The DUF835 domain-containing protein from Thermococcus celer poses a problem of mixed chemistry. Its site combines β-strands, with their backbone hydrogen-bonding groups, and helices, and its greasy side chains lie among charged ones. A binder has to cover such a surface without stranding polar groups away from water. All structures and binding outcomes here came from computational prediction, and none was measured.

The target sequence was: MKKDLKSFWISNTICKHCIPPRTLLESLEELAEEELEVILIENLEALYLVAKDFKSFYLKLTKLRDLSIQKKHYLVLSVNKDILENGEWDILTSEFKYIP

The starting design, a 94-residue minibinder, was: MKKRKKKKLKPSELTEDEKKIFDAIASYLESKGASNPEENASIYVEEDDDERVVVIRFEYEEGGLNRVRELYLISYGDDLNVIFIQNDYFSSLN

Predicted starting complex, target first:
Amino acid sequence: MKKDLKSFWISNTICKHCIPPRTLLESLEELAEEELEVILIENLEALYLVAKDFKSFYLKLTKLRDLSIQKKHYLVLSVNKDILENGEWDILTSEFKYIP
Amino acid sequence: MKKRKKKKLKPSELTEDEKKIFDAIASYLESKGASNPEENASIYVEEDDDERVVVIRFEYEEGGLNRVRELYLISYGDDLNVIFIQNDYFSSLN
Repeated sequence: MKKDLKSFWISNTICKHCIPPRTLLESLEELAEEELEVILIENLEALYLVAKDFKSFYLKLTKLRDLSIQKKHYLVLSVNKDILENGEWDILTSEFKYIP
Repeated sequence: MKKRKKKKLKPSELTEDEKKIFDAIASYLESKGASNPEENASIYVEEDDDERVVVIRFEYEEGGLNRVRELYLISYGDDLNVIFIQNDYFSSLN
């Protein structure tokens, strides 16, 4: 296991690296502020499916970004482009350039 | 409309924070079976007056197939906050 990175797979499956989509924010809030430098979230497709539409999915991602700023972790989000409709990919890559 | 210039970078031209993320992701990909992800990565930067976007394209063989993952490192001001990886699959025969 490589240090300085912790990866999570979004799934309702019970496993060591799995986080249910409904408790993702709470689980990430439990991480120590200075203990890990890079947080990788895999399978964002599962979060998109639970969110029911892109707007809700996007809002959850902004909350993850705000948490990562607060905790001073680097947040890496993995999403398969193929599940996104036209324009949604562009919004994700464009809108996440913005830091309030 | 802003005009972005795409410039190829060497790993030594990454900022300290960008290098940390690059190394961490490369190590993660190796642990999942990727062959030499650091050596086969392509690094590009797109900059304008307000932001810096570094795109790291990892291209590696896994299970006899070529796989591509792109890591987007987005900086605004002095902070690096949200990063995307785009997962794409394609055959080397295609």

The binder began with its first helix lying across target Leu5, Val38, Leu40, Tyr74 and Val76, and with salt bridges to target Glu37, Glu42 and Lys97. Each mutant was made from, and compared with, the best design up to that point, called the parent.

Versus the parent, the p.Arg69Met/p.Phe84Trp mutant was predicted to be the weaker binder. On the fourth strand, Phe84 had only grazed target Leu77, whereas tryptophan, in a shifted pose, reached a hydrophobic pocket of target Leu61, Leu77, Val79, Trp89 and Leu92. On the third strand, however, methionine gave up arginine's salt bridge to target Glu42 and hydrogen bond to Ser78. That loss may have outweighed the new burial.

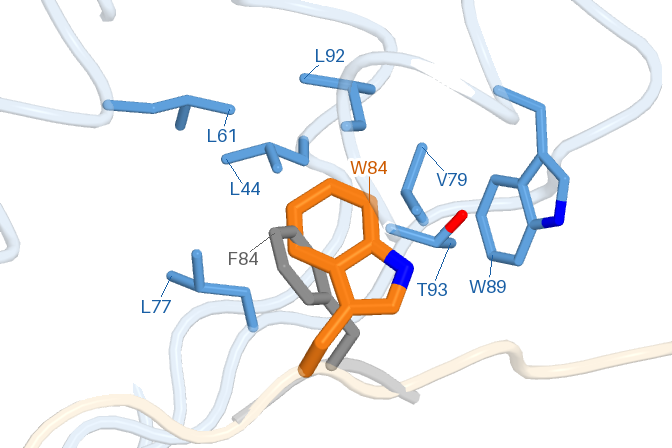
The p.Phe84Trp mutation near target Leu61, Leu77 and Trp89, with the old side chain gray, the new one orange and target residues blue. Only one of the repeated predictions is pictured each time, with dashes for its possible hydrogen bonds; a bond that most other predictions lack is treated as absent in the text.

For p.Leu80Met with p.Ile83Leu, the computed result was a neutral change. Methionine in the loop kept leucine's contact with target Tyr74, while strand residue 83 traded target Leu75 for Leu77 and Thr93. Both swaps preserved hydrophobic character, and the starting design stayed the parent.

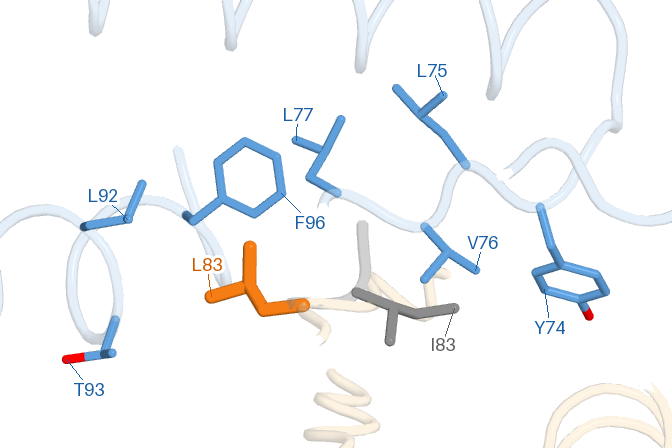
The p.Ile83Leu mutation beside target Leu75, Leu77 and Thr93.

As for p.Leu71Asp with p.Ile74Asp, the binder was modelled as binding far worse. Both sat on the third strand, Leu71 just brushing target Val76 and Ile74 resting against target Lys97. The mutant could not be placed reliably. Aspartate is a poor strand former and costly to bury, so the binder's own fold may have suffered.

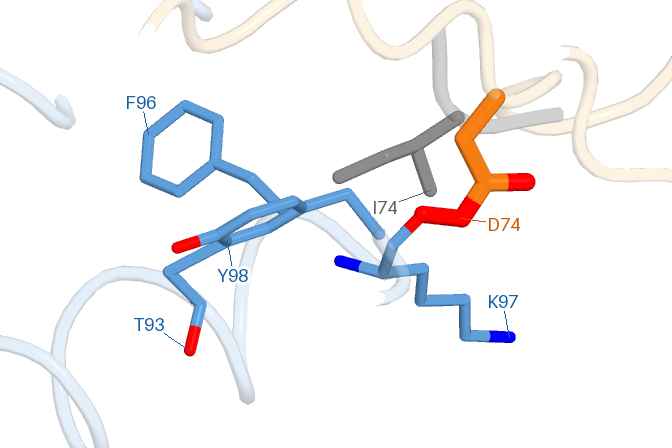
The p.Ile74Asp mutation near target Phe96 and Lys97.

Against the parent, p.Ile21Asp/p.Arg69Asn was expected to bind far more weakly. Helix residue Ile21 had leaned on target Tyr74, and Arg69 had paired with target Glu42. No trustworthy complex emerged, plausibly because one mutation put charge into a hydrophobic contact while the other removed a complementary charge.

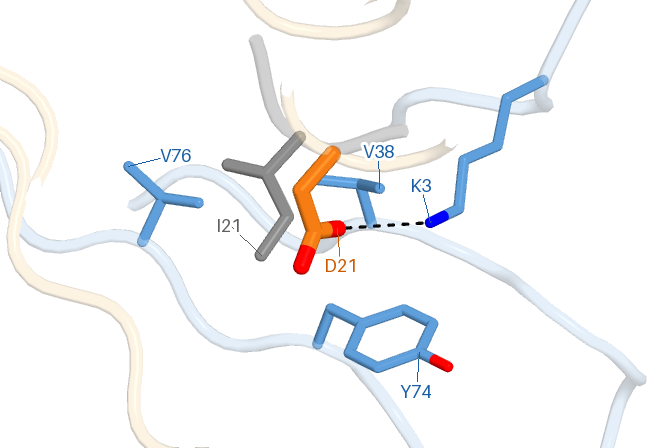
The p.Ile21Asp mutation near target Val38, Tyr74 and Val76.

The prediction for p.Ile85Phe was an improvement. Isoleucine had hardly met target Leu77 and Val79. With the pose shifted, phenylalanine lay over target Val76 and Ser78, and its backbone hydrogen-bonded to Leu77 and Val79. The gain probably owed something to this pairing of the binder's fourth strand with the target's sheet. This mutant became the parent.

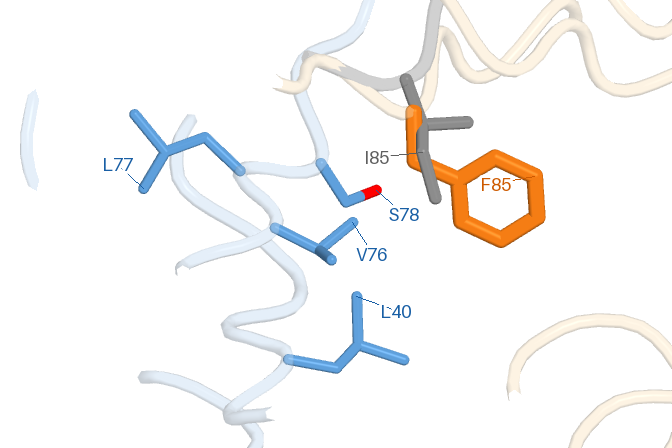
The p.Ile85Phe mutation beside target Val76, Leu77 and Ser78.

With p.Ile74Thr and p.Phe85Met, the modelled binder ended up binding about as well as before. Threonine touched target Lys97 where isoleucine had touched Thr93. Methionine contacted target Leu40 and Ser78 and kept the backbone pairing, suggesting that an aromatic ring was dispensable in this pose. The parent was retained.

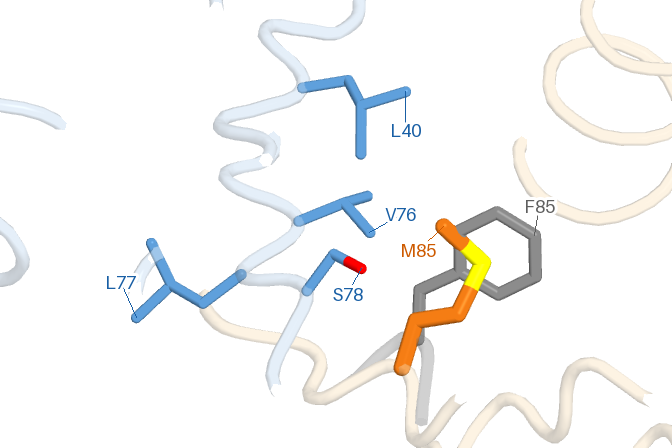
The p.Phe85Met mutation beside target Leu40 and Ser78.

Relative to the parent, p.Lys20Leu/p.Tyr28Val was computed to be the weaker binder. Both mutations lay in the first helix. Leucine touched target Lys3, Glu37 and Tyr74 but forfeited the salt bridge to Glu37. Tyr28 had spanned target Leu5, Ser7 and Leu40 and hydrogen-bonded to Glu42, whereas valine reached only Leu40. A new salt bridge from binder Lys32 to Glu42 apparently did not compensate.

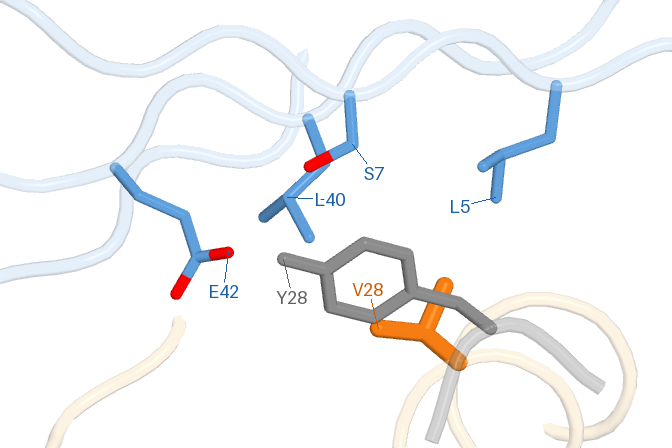
The p.Tyr28Val mutation facing target Leu5, Ser7, Leu40 and Glu42.

For p.Ile21Val with p.Arg69Phe, the forecast was a large setback. The shorter valine kept target Tyr74 but lost Val38, and phenylalanine found no stable partner in place of target Glu42 and Ser78. The pose moved, and the third strand also lost contacts with target Trp89, Thr93 and Lys97. Either mutation could have been responsible.

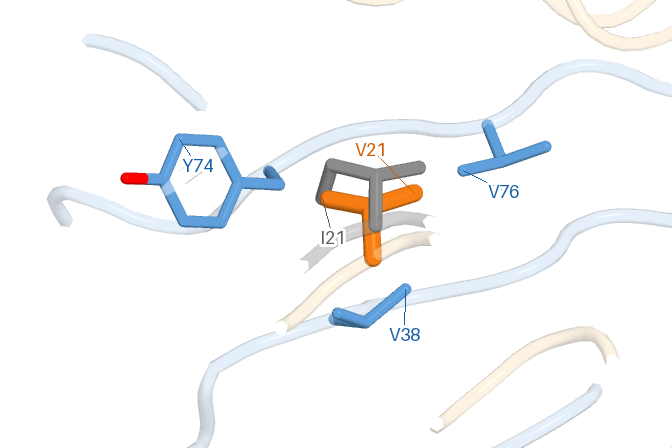
The p.Ile21Val mutation near target Val38 and Tyr74.

As for p.Ile74Val with p.Val82Pro, the binder was predicted to bind better. Valine lost the contact with target Thr93. Loop residue 82 left target Phe96 and Lys97 and, as proline, settled against Ile69, with a backbone hydrogen bond to Leu75. The pose shifted, and binder Gln86 now made the backbone bonds previously made by Phe85, implying that the strand had slipped by one residue. Proline may have favored that register, though its effect was not isolated. Both mutations were carried forward.

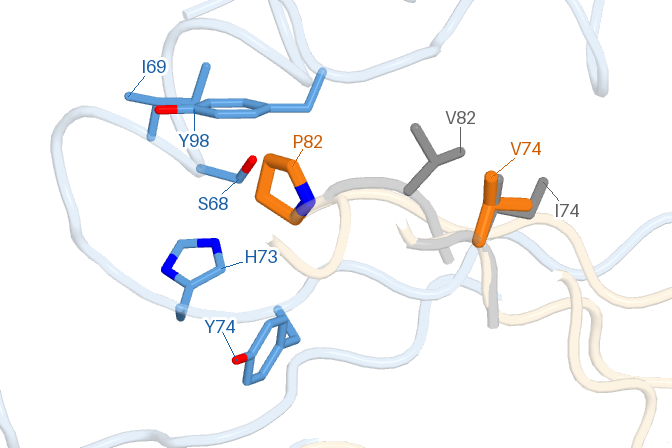
The p.Val82Pro and p.Ile74Val mutations, with the old binder laid onto the new pose, near target Ile69, Tyr74 and Tyr98.

Beside this parent, p.Gln86Arg/p.Asp88Tyr was expected to be much the weaker binder. Both original residues had hydrogen-bonded to target Ser78 and paired with the target's backbone, although Asp88 sat near the like charge of target Glu42. Those bonds vanished as the pose changed. Arginine lay against target Trp89 and the similarly positive Lys81, which tyrosine scarcely reached. Lost strand pairing was a likely cause.

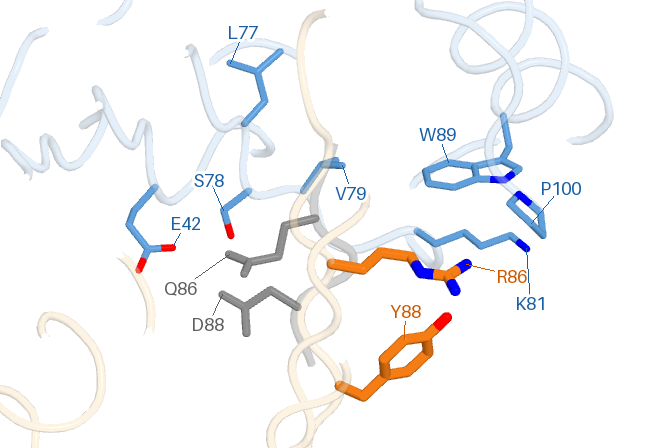
The p.Gln86Arg and p.Asp88Tyr mutations near target Ser78, Val79, Lys81 and Trp89.

The computed verdict on p.Asn81Pro with p.Gln86Leu was a large improvement. Loop residue Asn81 had hydrogen-bonded to the backbone of target Phe96 and Tyr98, whereas proline nestled against Phe96 and Lys97. Leucine gave up glutamine's hydrogen bond to target Ser78 but kept the strand pairing and added contact with Val76, while binder Arg69 regained its bond to Ser78. A stiffer loop and better hydrophobic cover may both have helped. This mutant became the parent.

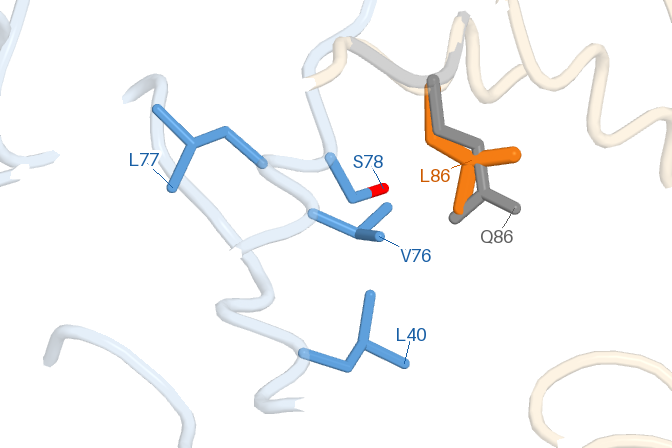
The p.Gln86Leu mutation beside target Leu40, Val76 and Ser78.

With p.Phe85Tyr, the binder ended up far worse in predicted binding. Phe85 by now occupied the pocket of target Leu61, Leu77, Trp89, Leu92, Thr93 and Phe96. Tyrosine kept most of these neighbors but lost Phe96, and the salt bridge from binder Glu51 to target Lys97 disappeared. Burying a hydroxyl among nonpolar side chains probably explained the penalty.

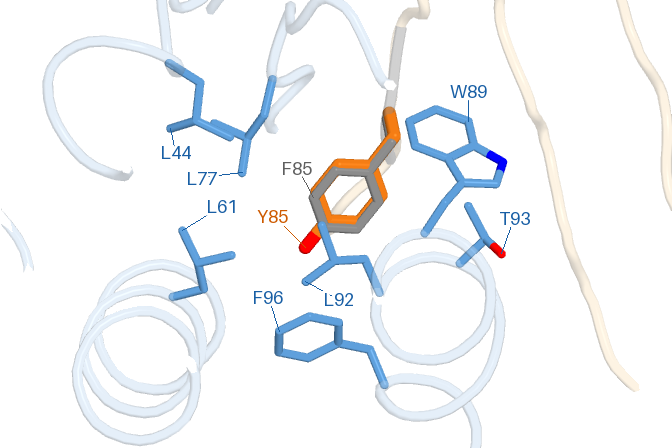
The p.Phe85Tyr mutation among target Leu61, Leu77, Trp89, Leu92 and Phe96.

Versus the parent, p.Leu86Lys was modelled as a far weaker binder. Leucine's contacts with target Val76 and Ser78 were lost, along with its backbone bonds to Leu77 and Val79. In a shifted pose, lysine lay by target Lys81 and Trp89, much as arginine had. This position seemingly could not hold a positive charge and stay in register.

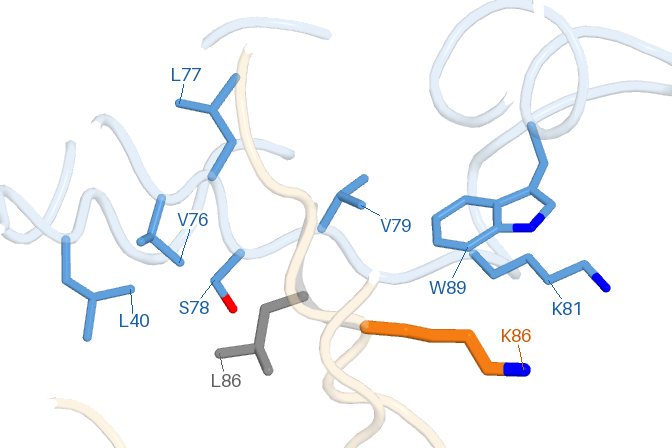
The p.Leu86Lys mutation near target Val76, Ser78, Lys81 and Trp89.

For p.Pro81Leu, the prediction was a setback. Leucine retained target Lys97 but lost Phe96, and neighboring binder Pro82 parted from target Arg65. Hydrophobicity alone thus seemed insufficient, and proline's ring probably helped shape the loop.

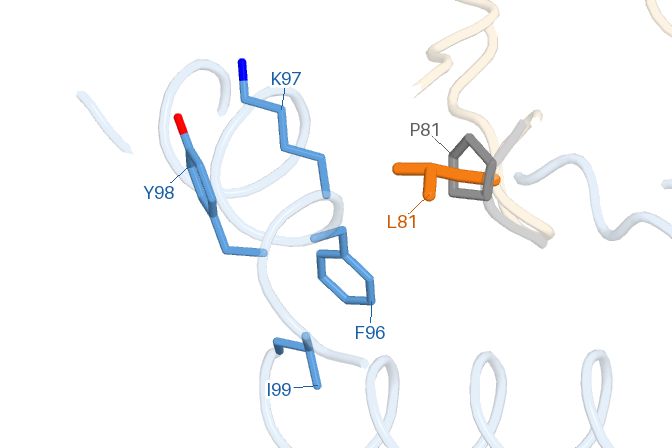
The p.Pro81Leu mutation beside target Phe96 and Lys97.

As for p.Tyr28Met, the binder was expected to bind worse. Methionine kept only target Leu5, losing Ser7, Leu40 and the hydrogen bond to Glu42, and binder Arg69 let go of target Ser78. Like valine earlier, it apparently could not replace a broad ring with a polar tip.

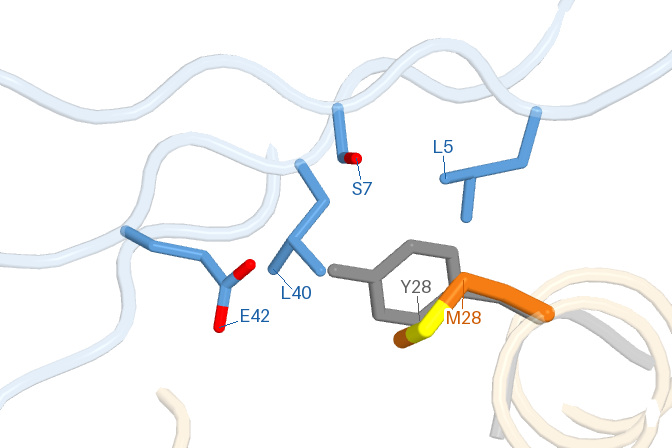
The p.Tyr28Met mutation facing target Leu5, Ser7, Leu40 and Glu42.

Compared with the parent, p.Tyr76Leu/p.Ile83Tyr was computed to bind far more weakly. On the third strand, leucine preserved the contacts with target Lys97 and Tyr98. Tyr83 exchanged target Leu77 for Ile69 and hydrogen-bonded to the backbone of Phe96, but binder residues 80 to 82 each lost a contact. The larger ring may have displaced that loop, although the loss of binder Tyr76 could also have mattered.

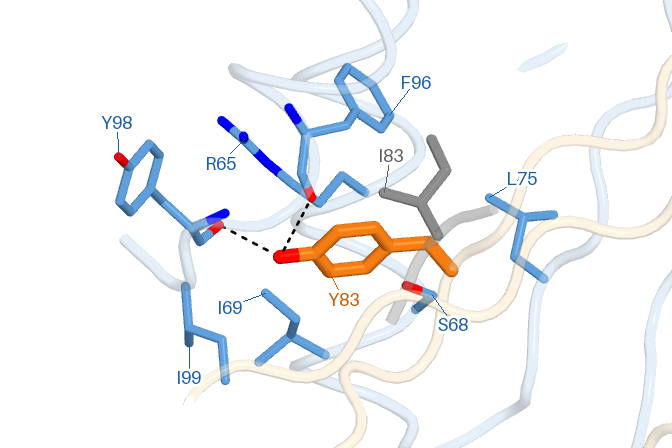
The p.Ile83Tyr mutation among target Arg65, Ile69, Leu75 and Phe96.

The modelled result for p.Ala24Met with p.Tyr72Ile was a setback. In the helix, methionine added target Asp4 and Glu37 to alanine's Leu5 and Val38, while on the third strand isoleucine kept target Trp89. Binder Ile25 and Leu71 both lost target Val76, so the added bulk perhaps propped the helix away, but the contacts did not settle the cause.

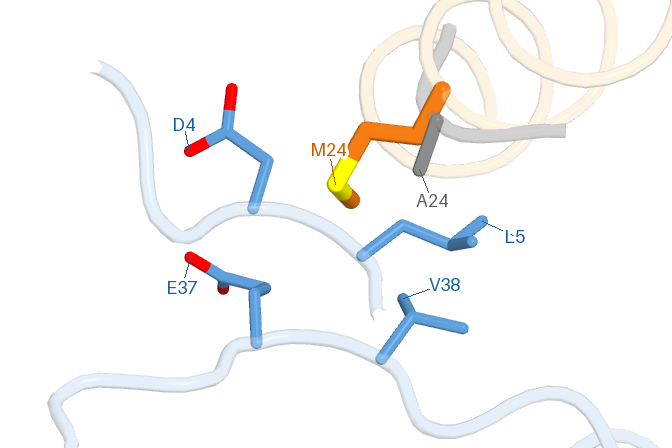
The p.Ala24Met mutation beside target Asp4, Leu5, Glu37 and Val38.

With p.Tyr76Trp and p.Leu80Glu, the binder ended up binding far worse in the prediction. Tryptophan kept target Tyr98 but lost Lys97, and glutamate only skimmed target Tyr74, against which leucine had rested. Methionine had been tolerated at position 80, so charge was a plausible culprit, though the mutations were not separated.

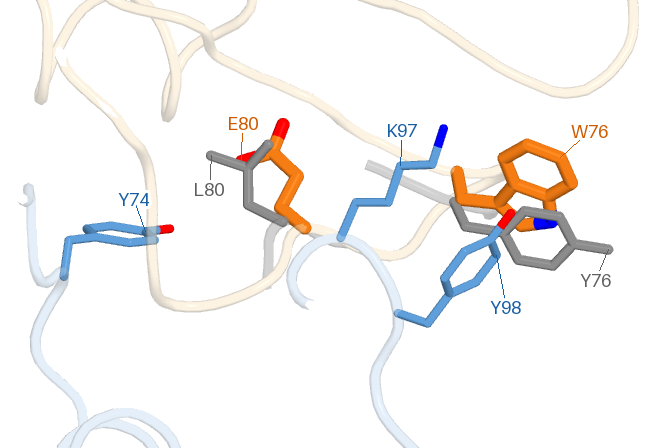
The p.Tyr76Trp and p.Leu80Glu mutations near target Tyr74, Lys97 and Tyr98.

The best design overall carried p.Ile74Val, p.Asn81Pro, p.Val82Pro, p.Ile85Phe and p.Gln86Leu. It was predicted to bind far better than the start, with a confidently modelled interface.

Its sequence was: MKKRKKKKLKPSELTEDEKKIFDAIASYLESKGASNPEENASIYVEEDDDERVVVIRFEYEEGGLNRVRELYLVSYGDDLPPIFFLNDYFSSLN

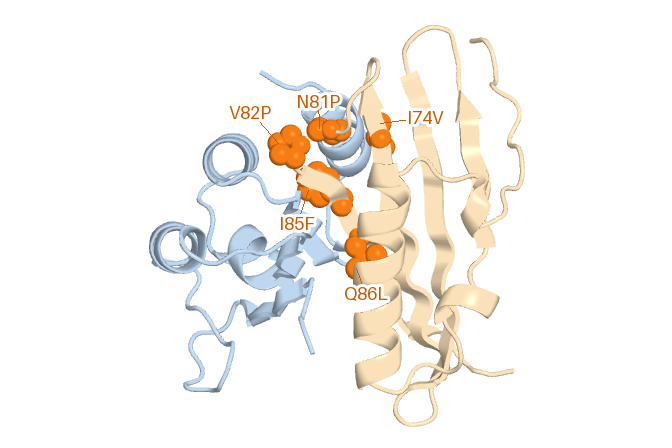
The whole final complex, with the target pale blue, the binder pale orange and side chains that differ from the start shown as orange spheres.

The predictions favored a binder strand paired with the backbone of target Leu75, Leu77 and Val79, with nonpolar side chains on both faces. Binder Phe85 filled the pocket around target Leu61, Trp89 and Phe96, Leu86 covered target Val76 and Ser78, and proline suited position 81 and probably 82. On the helix, the models preferred tyrosine at 28, reaching target Leu40 and Glu42. Evidence from combined mutations also supported keeping binder Arg69 opposite Glu42, a small residue at 24, and aliphatic residues at 21, 80 and 83. The predictions argued against a hydroxyl at 85, positive charge at 86 and, less directly, acidic residues at hydrophobic contacts or added bulk that displaced neighboring residues.